The target is the head-tail adaptor protein from Acuticoccus.

Target sequence: MITSGQLDKIIEIKALTQAQDEYGAISESWATFATVHAQRLETRTSDFLRASGEGSETVAAFRIRWRPDVSVADRLSCNGDNFEIIEVVELGRRRALELRCRGRV

Starting minibinder sequence: QELSEEELRRRKRRRALTYLRGARTHLRMFGEYVKDNGEDVTKEEVQHAARKMERIMELAAKALQ

Predicted complex (target, then binder):
Amino acid sequence: MITSGQLDKIIEIKALTQAQDEYGAISESWATFATVHAQRLETRTSDFLRASGEGSETVAAFRIRWRPDVSVADRLSCNGDNFEIIEVVELGRRRALELRCRGRV
Amino acid sequence: QELSEEELRRRKRRRALTYLRGARTHLRMFGEYVKDNGEDVTKEEVQHAARKMERIMELAAKALQ
């Protein structure tokens, strides 16, 4: 169970957004759709990420209050570090999410 | 590092399955949200969920290539 005091980081959660330019070409960009408090976990999450076949990226996990709109393949940033969400784990009945991430540059 | 062809195929399969499990989780979470909120669920929320599902399925398909 997490409490407000344990959510001491702020993260931006981003989804892929498509835009069409004036020539009709589709471009993609990552847009923040949520800025939330999170607990950053310093665990050995790299083992499950290695099973997914990802390379040498740094591994982290984040716990946030439950919300319905965060999914695998979303991205997040925390204190300048960038991550891709590779697994979303629900903790409790609609209480919290654990966002398991691989690192990005 | 060089990987065998078999190891590369196993990694692709695992990545695709990770995306598919993610899609199942997202669908379940959104379904519970709809169940609890009923008519208060907005068109934008449904469209957002649909776009995410489509993206995740695309990533799963690409992972198998």

All structures and binding effects described here are computed, and none has been measured.

What happens with K52->F, in the binder's second helix? Predicted affinity is much lower than for the template, the best design so far, which here is the starting sequence. The lysine forms a salt bridge with target D74 and a hydrogen bond to the backbone of target D69. Phenylalanine can do neither, and the variant cannot be placed on the target with confidence. Losing these polar links is the likely cause.

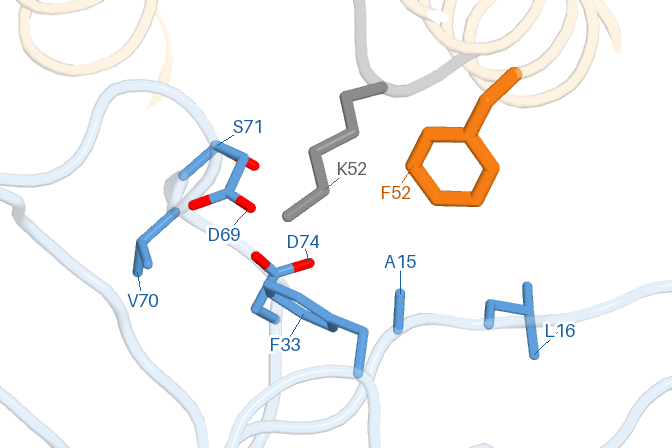
K52->F laid onto the template's pose near target D69 and D74, with the old side chain gray, the new one orange and target residues blue. These views use one predicted model apiece and draw its polar contacts as dashes; the text goes by what most predictions agree on, which may be fewer bonds.

How does K52->R fare at the same position? It is predicted to be harmful, though less so than phenylalanine. Arginine keeps the positive charge, yet the modelled binding position is again uncertain. Charge alone seems insufficient: lysine's compact tip may fit between target D69 and D74 better than arginine's broad, flat one.

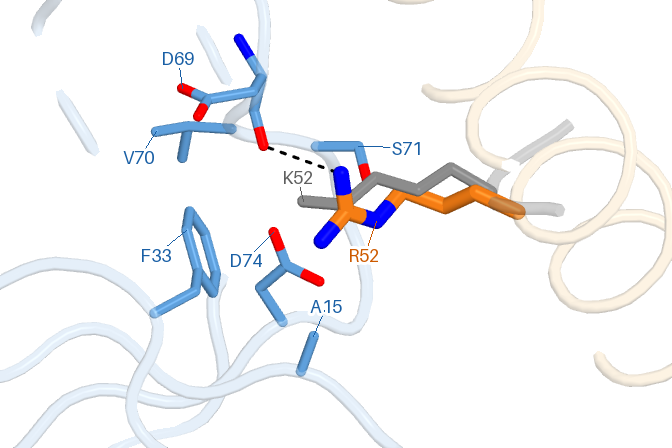
K52->R with target D69, V70, S71 and D74.

What does R55->M do, one turn further along the helix? The variant is inferior by the score. The binder's arginine lies against target L16, and methionine keeps that contact while also reaching target A73. A nonpolar side chain looks reasonable beside these strand residues, so the contacts do not explain the decline.

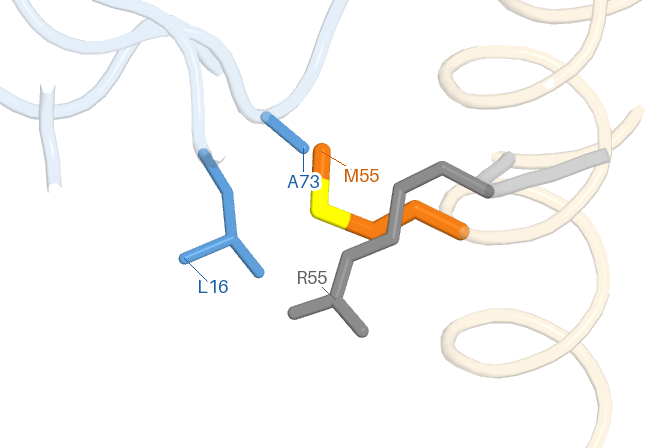
R55->M with target L16 and A73.

In the binder's first helix, what is the effect of M29->Q? The swap is expected to reduce affinity sharply. Methionine rests in a hydrophobic patch formed by target W66, P68, V88 and L97, whereas the glutamine variant has no reliable pose. Glutamine is similar in size, but its amide is costly to bury without hydrogen-bond partners, which probably makes it a poor match for this surface.

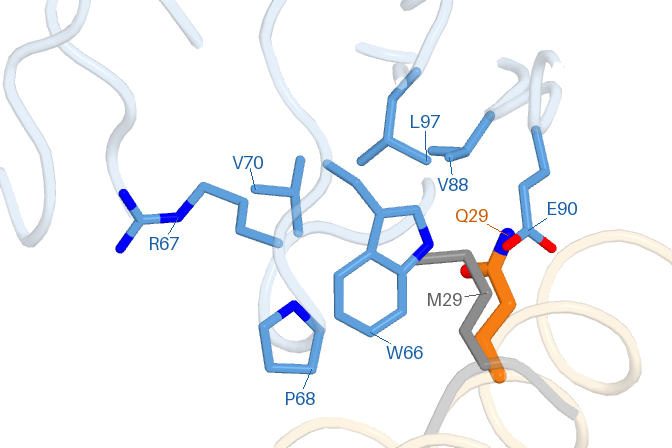
M29->Q laid onto the template's pose among target W66, P68, V88 and L97.

What follows from L59->R, in the second helix? Predicted affinity is lower. The binder's leucine only grazes target A73. Arginine reaches a salt bridge with target E84, but it also brings its charge close to target R75. That repulsion may outweigh the attraction, so a new salt bridge has to be judged together with its neighbours.

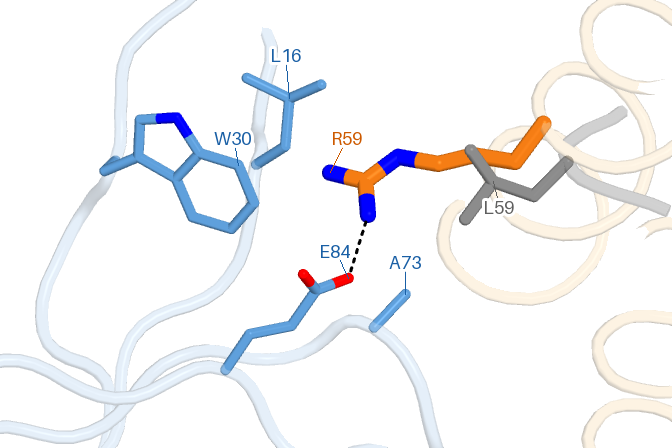
L59->R with target L16, W30, A73 and E84.

How does R15->A, in the first helix, compare with the template? It is predicted to be harmless, with no real gain either. The arginine's salt bridge to target E54, a helix residue, disappears, and alanine makes no lasting contact. This pairing evidently contributes little, as is common for salt bridges open to water. The template keeps R15.

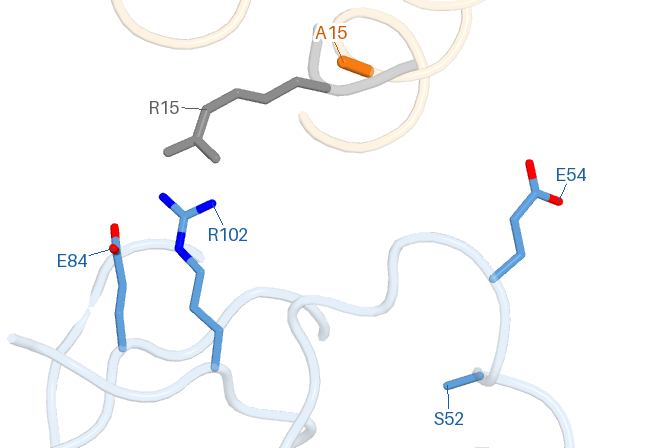
R15->A with target S52, E54, E84 and R102.

What comes of I56->L, in the second helix? The variant is superior by the score and becomes the template. Both side chains sit against V72 in a target loop. Leucine is the same size as isoleucine but branches further from the backbone, which suits a helix and may let the binder settle more snugly. Consistent with a small adjustment, binder T18 now meets target I86, and binder D36 gains a salt bridge with target R93.

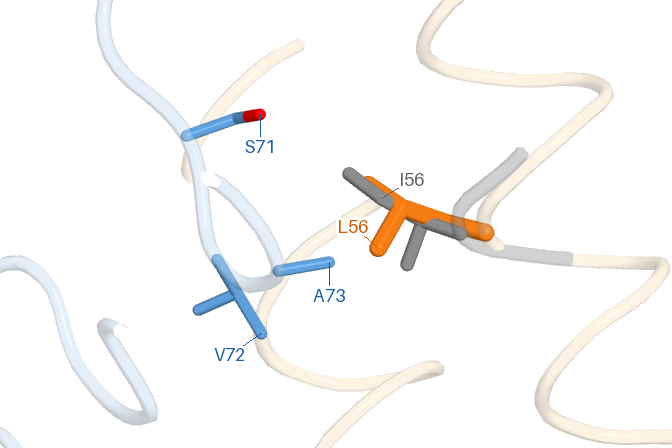
I56->L with target S71, V72 and A73.

What about L56->F at that position? It is predicted to be very harmful. Phenylalanine still touches target V72, and binder Y19 gains a hydrogen bond to target E84, but the bridge from binder D36 to target R93 is lost. These changes elsewhere suggest that the ring is too bulky and shifts the binder on the target. Leucine stays.

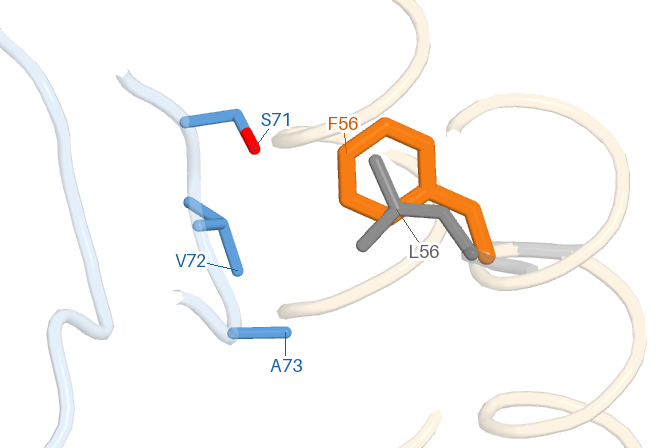
L56->F with target S71, V72 and A73.

How does the design respond to T25->D, in the first helix? Predicted affinity is far lower. The threonine makes only light contact with target V88, yet with aspartate the model finds no dependable binding arrangement. A likely reason is that a negative charge now faces a hydrophobic strand residue, with acidic target E90 nearby. Even a light contact can restrict which side chains fit.

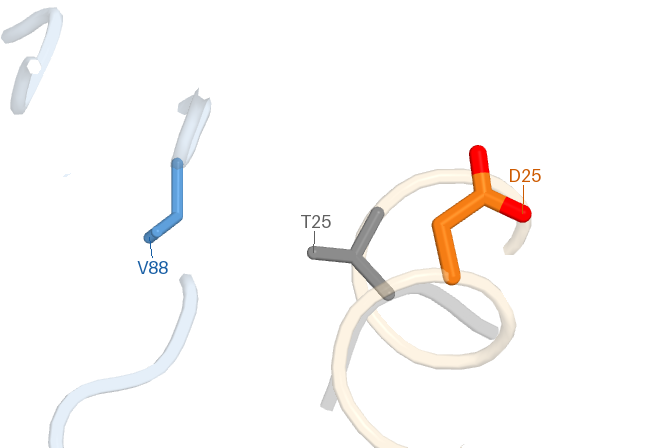
T25->D laid onto the template's pose beside target V88.

Where does E32->M, also in the first helix, leave the design? Predicted affinity is about the same. The glutamate sits near the like charge of target E90, while methionine removes that pairing and lies against target W66 and R94. Both changes look favorable, and the contacts do not show why they bring no gain. The template retains E32.

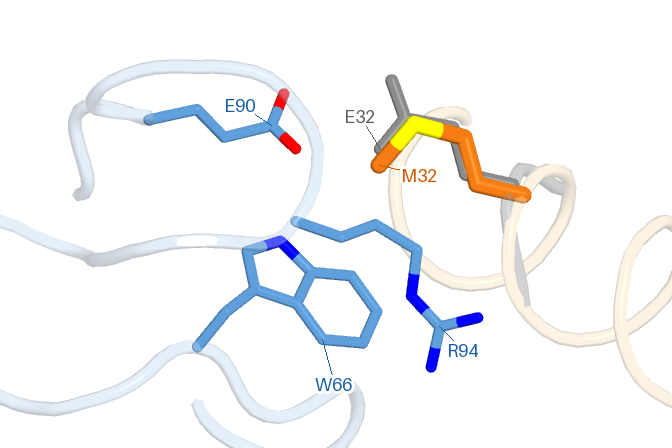
E32->M with target W66, E90 and R94.

What is the result of M29->L, one turn earlier? This swap is expected to enhance affinity, and it joins L56 in the template. In the preceding model, methionine touches target W66, P68, V88, E90 and L97, while leucine's contacts narrow to W66 and E90. The gain therefore does not come from wider contact. Leucine stays nonpolar, unlike glutamine, and is less flexible than methionine, so it may give up less freedom on binding.

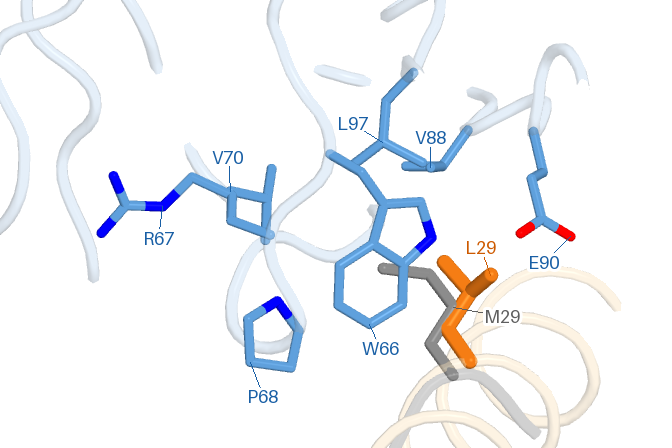
M29->L with target W66, P68, V88, E90 and L97.

How does Y33->I, in the first helix, turn out? The variant is far inferior by the score. Tyrosine and isoleucine both contact target W66 and P68, so the identity of the partners does not account for the drop. Shape may: a flat aromatic ring can lie broadly against proline and tryptophan, which a short, branched side chain cannot do.

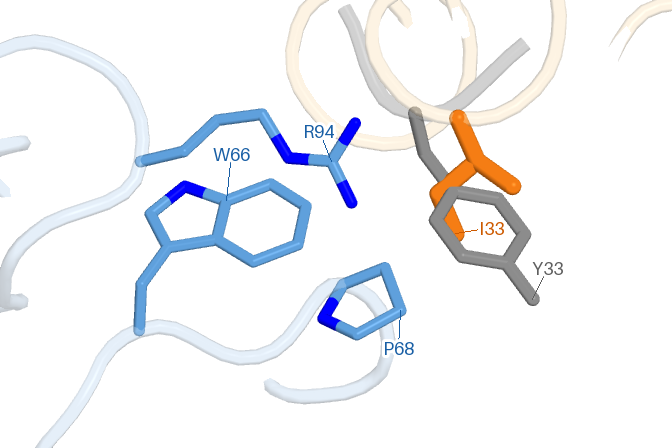
Y33->I with target W66, P68 and R94.

What does H48->F bring to the second helix? Predicted affinity is higher, and F48 is carried forward with L29 and L56. Histidine only brushes target D69, whereas phenylalanine rests against it and also covers A15 and F33 on the target's strands. Burying this extra nonpolar surface plausibly explains the gain, even though binder Y33 loses its contact with target W66.

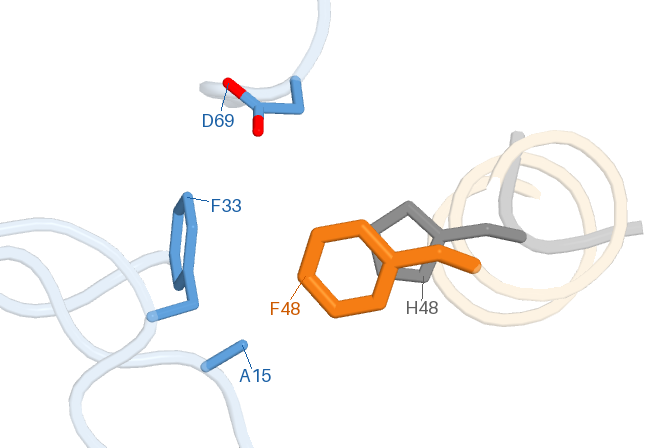
H48->F with target A15, F33 and D69.

What is the outcome of L56->W, in the same helix? It is expected to reduce affinity greatly. Leucine fits against target V72, but the tryptophan variant cannot be positioned reliably. Together with the phenylalanine result, this suggests that the space suits a medium aliphatic side chain and is too tight for an aromatic one.

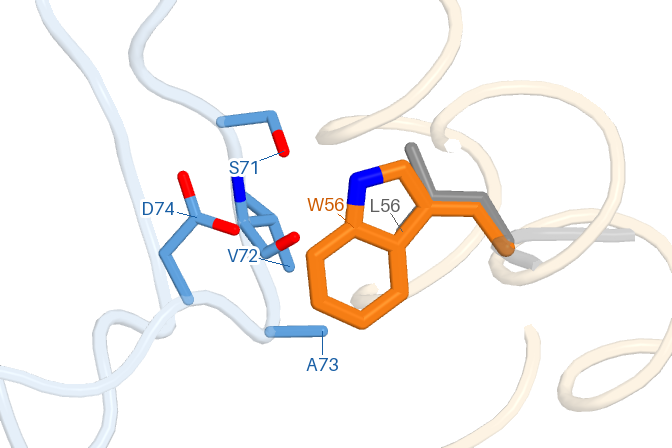
L56->W laid onto the template's pose near target S71, V72, A73 and D74.

How does R28->P, in the first helix, perform? The swap is predicted to be strongly harmful. The arginine forms a salt bridge with target E90, and proline has no stable contact with the target. Proline also lacks the backbone hydrogen that a helix needs, so it may distort the segment carrying binder L29 and Y33. This variant cannot separate the lost bridge from damage to the helix.

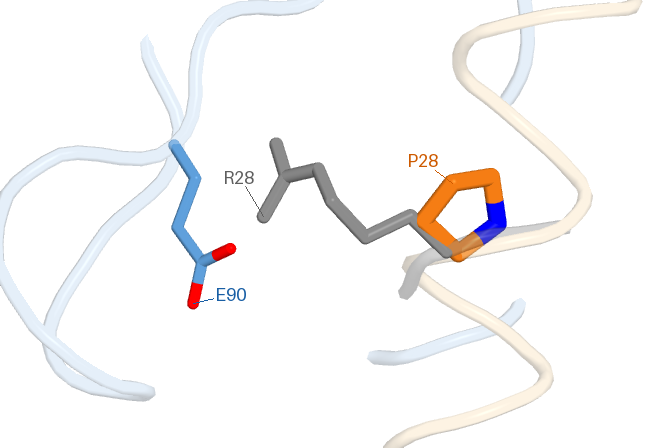
R28->P with target E90.

What changes with Y33->F on the binder? It is predicted to be harmless, scoring about level with the template, which keeps its tyrosine. In the template that tyrosine touches target P68, while phenylalanine touches both P68 and W66. Given the isoleucine result, the ring appears to be what matters, and the hydroxyl seems dispensable.

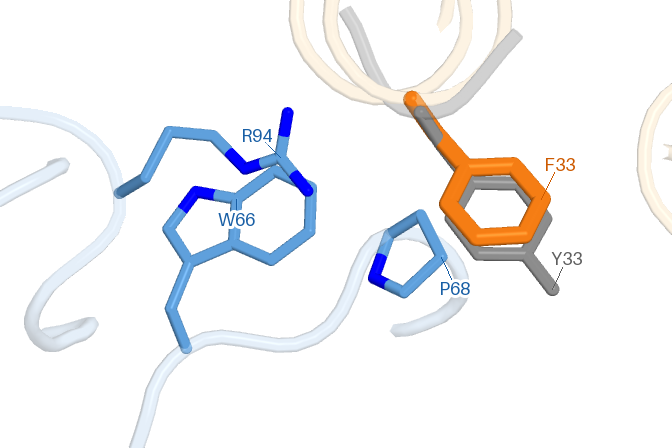
Binder Y33->F with target W66, P68 and R94.

The best design overall carries M29->L + H48->F + I56->L. Its predicted affinity is much higher than that of the starting design, and its interface is modelled with confidence.

Final minibinder sequence: QELSEEELRRRKRRRALTYLRGARTHLRLFGEYVKDNGEDVTKEEVQFAARKMERLMELAAKALQ

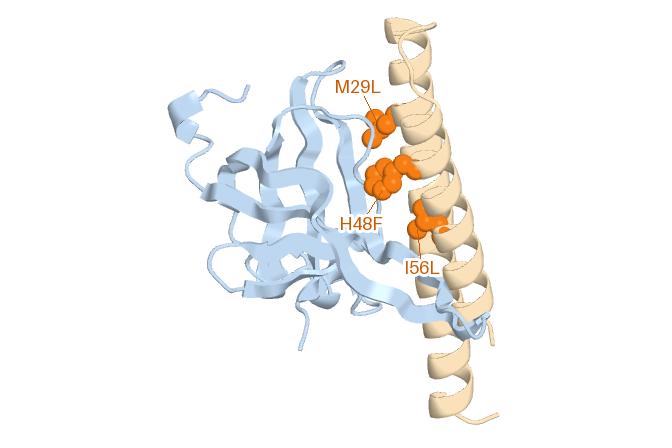
The whole final complex, with the target pale blue, the binder pale orange and the side chains that differ from the start shown as orange spheres.

Against this target, the predictions favor well-fitted nonpolar side chains alongside a specific polar anchor. On the binder's first helix, position 29 does best with leucine, which in the final model meets target W66, E90 and L97. Position 33 calls for an aromatic ring, tyrosine or phenylalanine, against target P68. On the second helix, the predictions favor phenylalanine at 48 over target A15 and F33, lysine at 52 to engage target D74 and the D69 backbone, and leucine at 56 against target V72. Binder R28, paired with target E90, and binder R55, beside target L16, are worth keeping, although each was compared with only one alternative. Binder positions 15 and 32 appear more tolerant.

The predictions argue against a polar amide at binder position 29, a negative charge at 25, isoleucine at 33, aromatic bulk at 56 and proline within the first helix. They also disfavor arginine at 59, where it approaches target R75, and even the conservative exchange of lysine for arginine at 52. In these models, the shape and surroundings of a side chain are a better guide than how many target residues it touches.